Student: The target is a HEAT repeat protein from Pseudonocardia: MRIRESEVAAAERLVERLVDRGDDEAVAELRALASRGDAYATEVLVAMSDPQTAEAVRARAHKGDRHAQDLVVEWLIDPGDPEAVPELRTYAEAGNGYAEEQLVRLLFHQGDEQAATELRARAEAGNSYAAILLVRLLFERGDQASVTELQALADAGDRYASTRLATLLTADRESGADS

The starting antibody Fv, numbered sequentially along each chain, is: VH: QVQLVQSGAEVKKPGSSVKVSCKASGGNFKFQAISWVRQAPGQGLEWMGWILFFNGKTNYAQKFQGRVIITADESSNTAYMELNSLKSEDTAVYYCAKSALIGIRDPNGLVRYVIDIWGQGTMVTVSS VL: DIVLTQTPLSLPVSLGDQASISCRSSQSLLDFDGDSNLHWYLQKPGQSPKLLIYKASNRFSGVPDRFSGSGSGTDFTLKISRVEAEDLGVYFCSQTTYGGRTTFGAGTKLELK

Co-folded model of the target and the binder:
């Protein structure tokens, strides 16, 4: 136990020293550590988007390595990339909750009907964050179809939907619009 | 001690481009990111994007995608931000800022970048 | 993008007052090990911003202990226990996620009554 703790602390200090040095030799040493499986060197190089480390980490993530998936989700996903949602979905369906959290965030920002459909499916499957983001999406749209869906959610007991619906109906009355 | 020194103020016409430089000194920047942040007069801070000295990788804010180009010259420790198709609403102070990795963690944690050092700012005025 | 909402936008104080500034995120800023990636900056008049607090509650080097940060997930607070003249300026919250992508709150101006 004490020997193992000392070795972990020494490895952490080595990676910190290499980052502080930052010369070409330090980069080569970090890559060597990462290739041998050093977790701290791997995380630093993934944060840098080092191509070889990124490729290796994605390969591990695809094979189900949870920590590798978390690193991909944090550092290697570009929200503007059309492959971002498919990659996140793959990890979410493999059971990665961090990936699912980021997936529902991206779907909310896309906000189109396909994204709303997936948010709805994930909310129905029990994802509470997807349920909250679905309600926010419907509230921001505010059109008649969205108000109808908010009403259905409120009738089913979703109190977040009830609160948002009340706000929308108040705003309509103040603008003089009736439905 | 780390310092970021930016190029001087510029006056530009609408439709033109501006390129602001940011020279870093007093440390090693291989594992550092340089962000560009602007501030219109009397307004808040707006992140534009960043670049890694490590490999030149960039990330841009969606608002500026397609108009901003961030580059770096590792040999001179200098980053550049070029903003194209200037409009009067682009009048602002443009800051470069260094981000450092913080909290190298136990094996279950993630490191994060945080902006810790800012340049002095470069005023860019866009007027007819 | 993640939206950060600061309240109030203007905070008039007398010197020696306690001040409290709120920042609310449109999405959780927790990572998978429970850290909140919310940072606080002060911009004094005519100066560049300076880092005060990182990861919700950690004071940056040289920041007086009258500054404290708290909160987790979506709701964050910066407190100043006794406002001094050097504390006047605009306070911004900021977050970094997804490859270092950054957003800022609109700012809270701390000013004398």
């Amino acid at each position: 136990m004490r020997i193992r703790e000392s070795e972990v602390a020494a490895a952490e200090r080595l990676v910190e020293r290499l980052v502080d040095r930052g010369d070409d030799e330090a980069v080569a040493e970090l890559r060597a550590l990462a290739s041998r499986g050093d977790a701290y060197a791997t995380e630093v190089l993934v944060a840098m988007s080092d191509p070889q480390t990124a490729e290796a980490v994605r390969a591990r993530a695809h094979k189900g390595d949870r920590h590798a998936q978390d690193l991909v989700v944090e550092w290697l996903i570009d929200p503007g990339d059309p492959e971002a949602v498919p990659e996140l979905r793959t990890y979410a369906e493999a059971g990665n909750g961090y990936a699912e959290e980021q997936l529902v965030r991206l779907l909310f920002h896309q906000g189109d009907e396909q994204a709303a459909t997936e948010l709805r499916a994930r909310a129905e499957a029990g994802n509470s964050y997807a349920a909250i983001l679905l309600v926010r999406l419907l509230f921001e749209r505010g059109d008649q179809a969205s108000v109808t869906e908010l009403q259905a959610l409120a009738d089913a007991g979703d109190r977040y939907a009830s609160t948002r619906l009340a706000t929308l109906l108040t705003a309509d009355r103040e603008s003089g619009a009736d439905s | 001690q780390v310092q970021l020194v930016q190029s001087g103020a510029e006056v530009k016409k609408p439709g033109s481009s501006v390129k602001v430089s940011c020279k870093a000194s007093g440390g090693n920047f291989k594992f550092q990111a340089i962000s560009w942040v602007r501030q219109a007069p009397g307004q808040g801070l707006e992140w534009m994007g960043w670049i890694l000295f490590f490999n030149g990788k960039t990330n841009y804010a969606q608002k500026f995608q397609g108009r901003v180009i961030i580059t770096a010259d590792e040999s001179s420790n200098t980053a550049y931000m070029e903003l194209n198709s200037l409009k009067s609403e682009d009048t602002a102070v443009y800051y470069c800022a260094k981000s450092a990795l913080i909290g190298i963690r136990d094996p279950n944690g993630l490191v994060r970048y945080v902006i810790d050092i800012w340049g002095q700012g470069t005023m860019v005025t866009v007027s007819s | 993008d993640i939206v950060l909402t600061q309240t109030p936008l203007s905070l008039p104080v007398s010197l020696g007052d306690q001040a409290s500034i709120s920042c609310r995120s449109s999405q959780s800023l927790l990572d998978f090990d429970g850290d909140s990636n919310l940072h606080w900056y002060l911009q004094k008049p005519g100066q560049s911003p300076k880092l005060l607090i990182y990861k919700a509650s950690n004071r940056f080097s040289g920041v007086p202990d009258r500054f404290s940060g708290s909160g987790s997930g979506t709701d964050f607070t910066l407190k100043i226990s006794r406002v001094e003249a050097e504390d006047l300026g605009v306070y911004f919250c900021s977050q970094t996620t997804y490859g270092g992508r950054t957003t800022f709150g609109a700012g809270t101006k701390l000013e004398l009554k």

Tutor: All structures and binding effects here are computed, not measured.

Student: What happens with HC L110I and Y113R?

Tutor: The modelled interaction gets much weaker. In CDR-H3, L110 lies against the target's E43 and E74, and Y113 against its W75. The variant has no reliable placement, so its contacts cannot be read, and neither swap can be singled out.

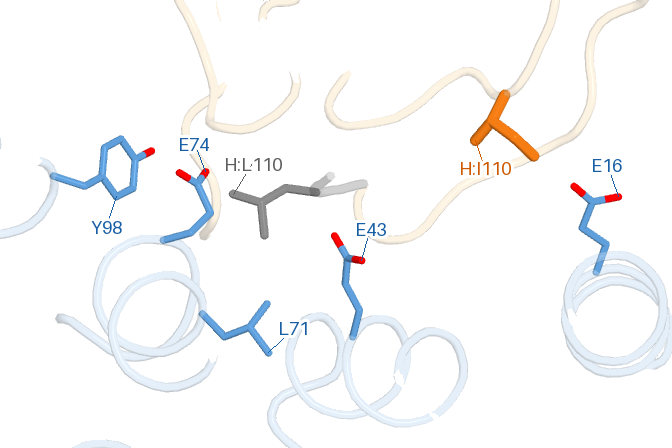
HC L110I laid onto the earlier pose near target E43 and E74, with the old side chain gray, the new one orange and target residues blue. In every panel, a dashed line is a polar contact in that particular model; only those that persist from model to model count as bonds in the text.

Student: What about HC F31V and Y113V with LC Q27W?

Tutor: This design badly underperforms in silico, and its position is uncertain. Originally HC F31 fills a hydrophobic patch of target V19, V27, L30, V44 and M48, while LC Q27 hydrogen-bonds to target H109. Small valines could leave gaps there and beside target W75, but the tryptophan may also matter.

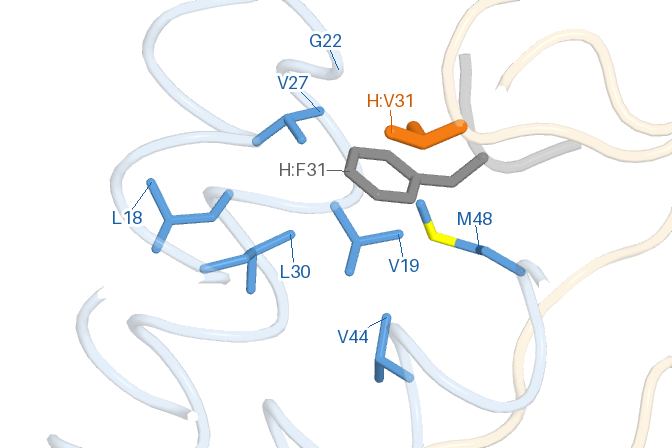
HC F31V among target V19, V27, L30, V44 and M48.

Student: And HC L101V and P107L with LC F32L?

Tutor: Predicted affinity is far lower, and the binder shifts. LC 32 leaves target D70 for Q102 while staying on Y98. HC 101 goes from grazing target V44, A47 and M48 to resting on M48, and HC 107 has no steady contact either way. Losing the aromatic ring or the proline's rigidity might unsettle the loops.

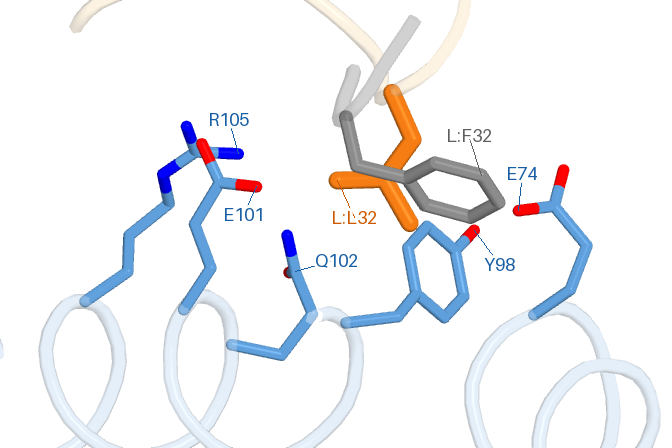
LC F32L near target Y98 and Q102, with the old binder laid onto the new pose.

Student: What does HC L110Y do alone?

Tutor: The modelled interface deteriorates sharply, leaving no trustworthy pose. Leucine's place beside target E43 and E74 may be sensitive to shape, since the related isoleucine also appears in a much poorer design.

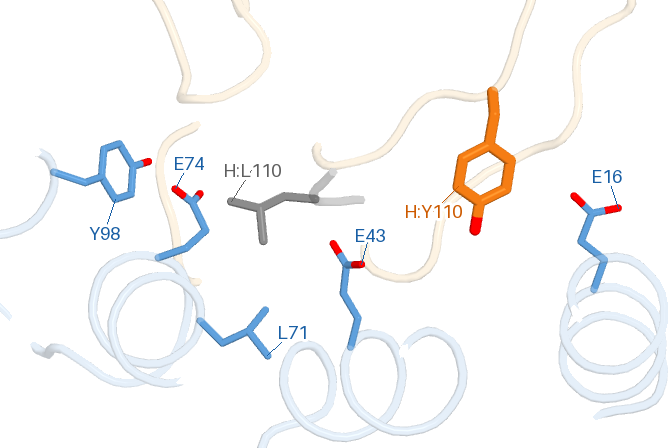
HC L110Y laid onto the earlier pose near target E43 and E74.

Student: How about LC Q27F?

Tutor: The modelled interaction gets stronger. This CDR-L1 position trades its hydrogen bond to target H109 for contact with R105, F108, H109 and L133, and LC F32 also reaches target L71. Covering that partly hydrophobic surface with a ring appears worth more than the polar bond. This becomes the best design so far.

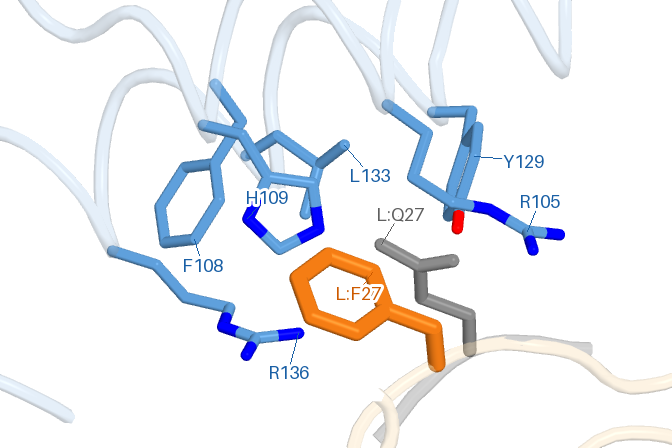
LC Q27F beside target R105, F108, H109 and L133.

Student: Suppose we add HC A33I and G109S with LC F60Y?

Tutor: Against the best design so far, predicted affinity is much lower. None of these positions touches the target steadily beforehand, and afterwards HC S109 only brushes target E43. LC F27 loses target H109, and LC F32 loses L71. Perhaps CDR-H3 needs glycine's flexibility, but the contacts leave the size of the drop unexplained.

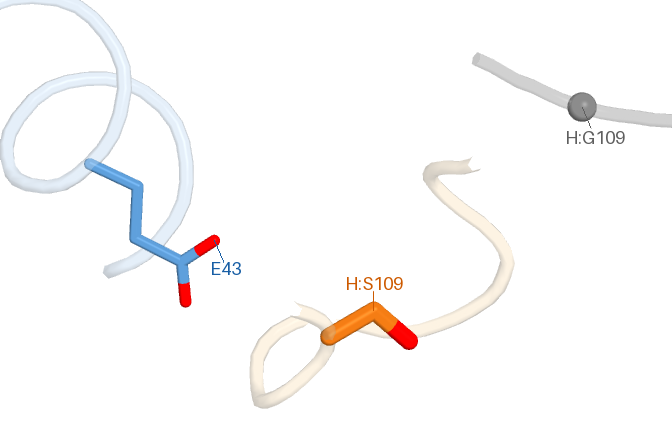
HC G109S near target E43, with the old binder laid onto the new pose.

Student: What comes of HC L52I with LC D33R and Y98F?

Tutor: That design outperforms the best design so far in silico, and all its swaps carry forward. LC 33, previously without a steady contact, forms a salt bridge with target E43. LC F98 gives up tyrosine's hydrogen bond to target Q102 but still lies against Q102 and R105, and HC 52 stays on target M48. HC Y113 also gains a hydrogen bond to target E74. Turning a negative charge positive near acidic residues is a plausible cause, though it is not isolated.

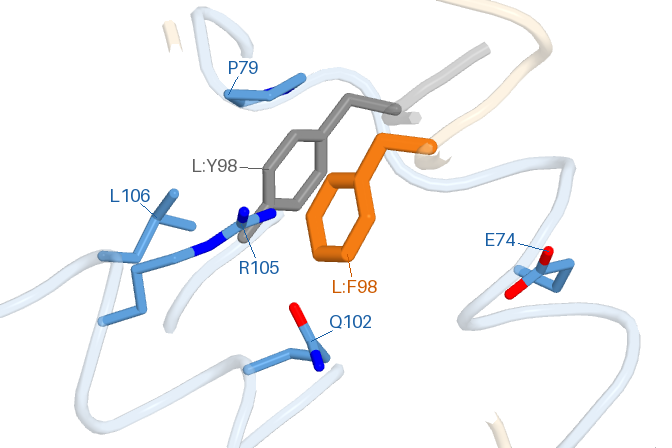
LC Y98F beside target Q102 and R105.

Student: And HC A33I by itself?

Tutor: The modelled interface is about as good as before, so the swap is not kept. Isoleucine reaches target M48, but contacts elsewhere come and go: HC K30 gains a salt bridge to target D24, while HC R105 loses one to E16. Its tolerance here suggests that the earlier drop involved its companion swaps, although the background differs.

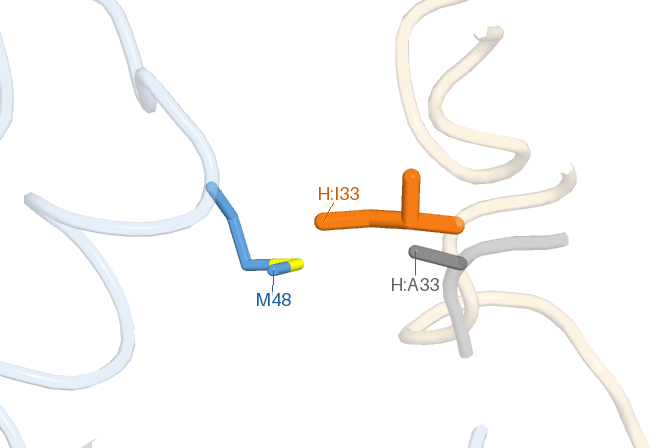
HC A33I next to target M48.

Student: What about HC F54L and Y113F with LC F27Q?

Tutor: The modelled interaction weakens. LC Q27 only skims target R105 and H109, undoing the earlier coverage. In CDR-H2, L54 keeps target V27 but loses M48 and D50. HC F113 stays on target W75 and adds A47 and M48, yet has no hydroxyl to bond with E74. Each loss could contribute.

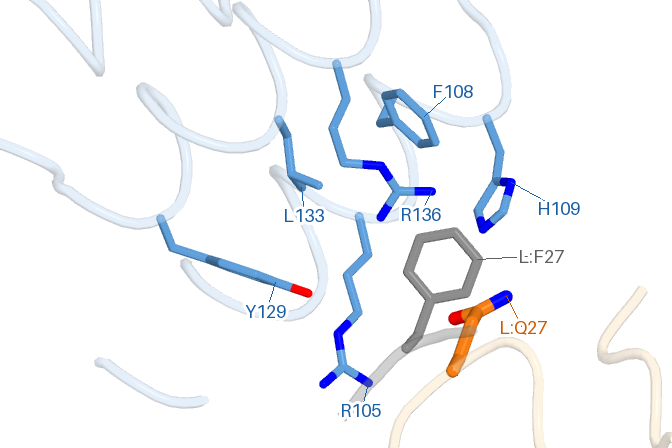
LC F27Q near target R105, F108, H109 and L133.

Student: How do HC N55D, R105L and L110R fare?

Tutor: They underperform in silico. HC R110 leaves target Y40 and takes up salt bridges with E12 and E43, but HC L105 forfeits arginine's bridges to target E12 and E16. HC D55 loses asparagine's hydrogen bond to the target's M48 backbone, presumably because aspartate cannot donate one. New charge pairs need not offset what is surrendered.

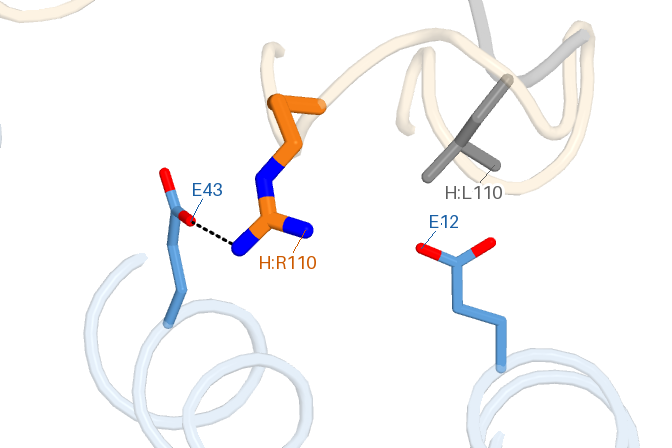
HC L110R near target E12 and E43, with the old binder laid onto the new pose.

Student: And HC F31L, R105L and Y113R?

Tutor: Predicted affinity is essentially unchanged, and the best design so far stands. L31 still covers target V19, V27 and M48, though not L30 or V44. L105 again loses its salt bridges, while R113 exchanges target W75 for a salt bridge with E74. Gains and losses may cancel. Evidently Y113R, part of the first design, is not always harmful.

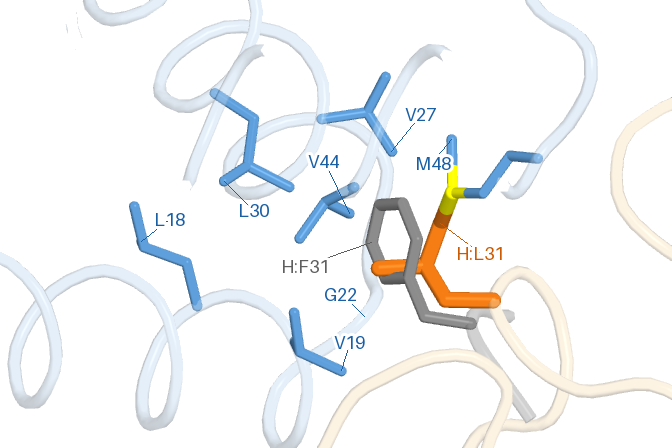
HC F31L among target V19, V27, L30, V44 and M48.

Student: What happens with HC K30T and F54I plus LC F27M?

Tutor: The modelled interface deteriorates. LC M27 touches the same target residues as phenylalanine, and HC T30 adds a hydrogen bond to the target's G22 backbone. However, HC I54 loses target M48 and D50, just as leucine does, and HC Y113 loses its bond to target E74. That hints at a need for the ring at HC 54, though both designs replacing it also change LC 27.

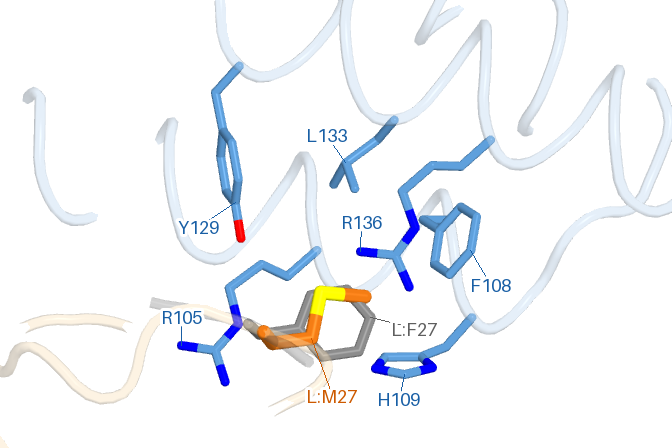
LC F27M beside target R105, F108, H109 and L133.

Student: How about HC I102M and Y113K with LC F32Y?

Tutor: This design performs about the same in silico and is not adopted. HC K113 keeps target W75 and forms a salt bridge with E74. LC Y32 retains phenylalanine's contacts and hydrogen-bonds to target E43. HC M102 reaches target E43, A47 and W75 but gives up V19 and a backbone hydrogen bond to Y40. LC D31 also ends up near target E74, where repulsion may offset some gains.

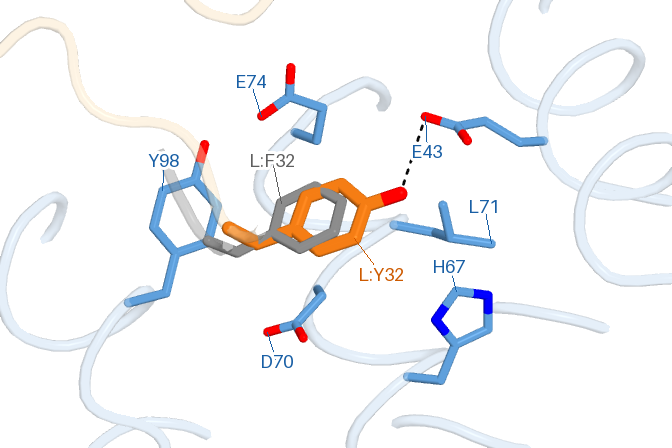
LC F32Y near target E43, D70, L71, E74 and Y98.

Student: What does HC F31V do alongside LC F27Y?

Tutor: Predicted affinity is lower, and the pose moves. HC V31 holds target V19, G22 and M48 but no longer reaches V27, L30 or V44. LC Y27 gains a hydrogen bond to target H109 and loses L133. Valine seems too short for a patch that leucine can partly fill, although tyrosine may share the responsibility.

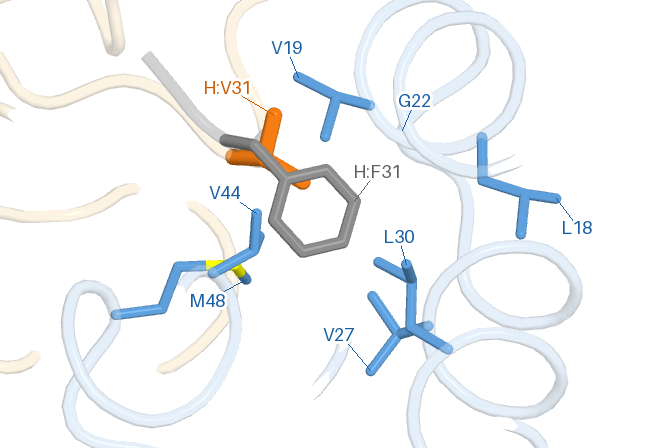
HC F31V facing target V19, V27, L30, V44 and M48.

Student: And HC I52L with LC G100L?

Tutor: The modelled interaction strengthens, making this the best design so far. HC 52 returns to its original leucine and remains on target M48. In CDR-L3, G100 hardly reaches target W75, whereas leucine rests against it, and LC F98 picks up target V73 and L106. The added hydrophobic contact probably outweighs the lost backbone hydrogen bonds to target Y40 and E74, though neither swap is tested alone.

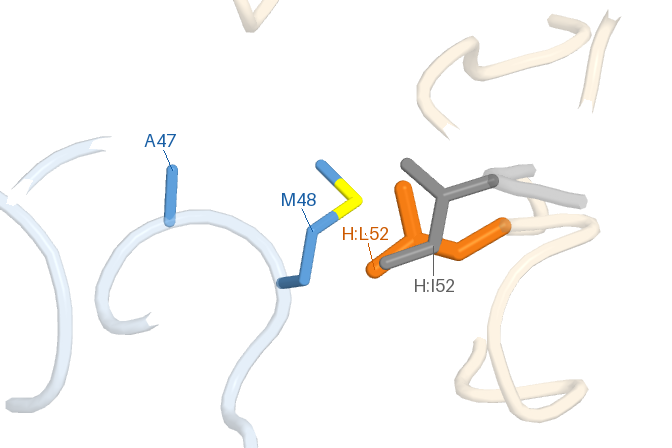
HC I52L beside target A47 and M48.

Student: What about HC F31R and R112N with LC D31F?

Tutor: The modelled interface gets far worse, and the binder shifts. HC R31 forms salt bridges with target E16 and D20 but abandons V27, L30 and V44. HC N112 loses arginine's bridge to target E43. LC F31 removes the like-charge pairing with target E74 and touches E74 and Y98, but the design still falls, plausibly because a charged side chain suits the hydrophobic patch poorly.

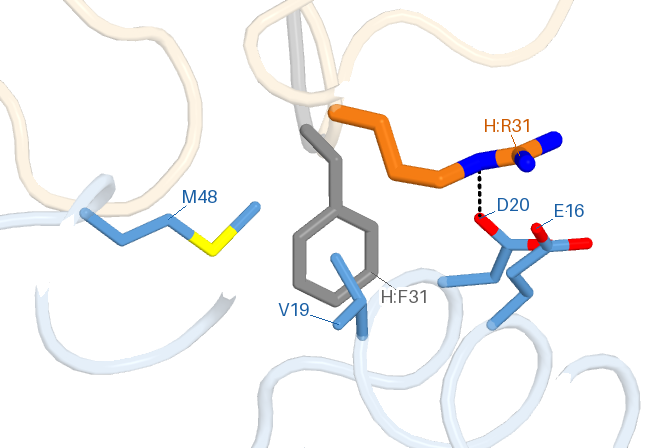
HC F31R near target E16, V19, D20 and M48, with the old binder laid onto the new pose.

Student: Which design is best overall?

Tutor: The one carrying LC Q27F, D33R, Y98F and G100L, with the original HC. Its interface is confidently modelled, and its predicted affinity is far higher than at the start. Its sequence is: VH: QVQLVQSGAEVKKPGSSVKVSCKASGGNFKFQAISWVRQAPGQGLEWMGWILFFNGKTNYAQKFQGRVIITADESSNTAYMELNSLKSEDTAVYYCAKSALIGIRDPNGLVRYVIDIWGQGTMVTVSS VL: DIVLTQTPLSLPVSLGDQASISCRSSFSLLDFRGDSNLHWYLQKPGQSPKLLIYKASNRFSGVPDRFSGSGSGTDFTLKISRVEAEDLGVYFCSQTTFGLRTTFGAGTKLELK

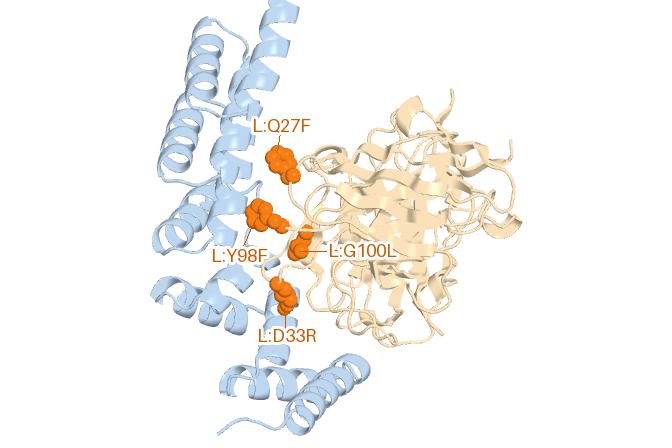
The final complex, with the target pale blue, the binder pale orange and side chains that differ from the start as orange spheres.

Student: So what does this target want from a binder?

Tutor: The predictions favor large hydrophobic side chains at several sites. The clearest case is phenylalanine at LC 27, against target R105, F108, H109 and L133. They also favor phenylalanine or perhaps leucine at HC 31 for the target's V19, V27 and M48 patch, rings at HC 54, LC 32 and LC 98, and leucine at LC 100 against target W75.

The target's acidic residues appear to want positive or hydrogen-bonding partners: arginines at LC 33 and HC 112 for E43, and tyrosine, lysine or arginine at HC 113 for E74. HC N55 supplies a donor for the target's M48 backbone.

The predictions disfavor tyrosine at HC 110 and glutamine at LC 27. Less certainly, because those swaps come in groups, they argue against valine or arginine at HC 31, smaller side chains at HC 54, and giving up hydrophobic coverage to gain salt bridges.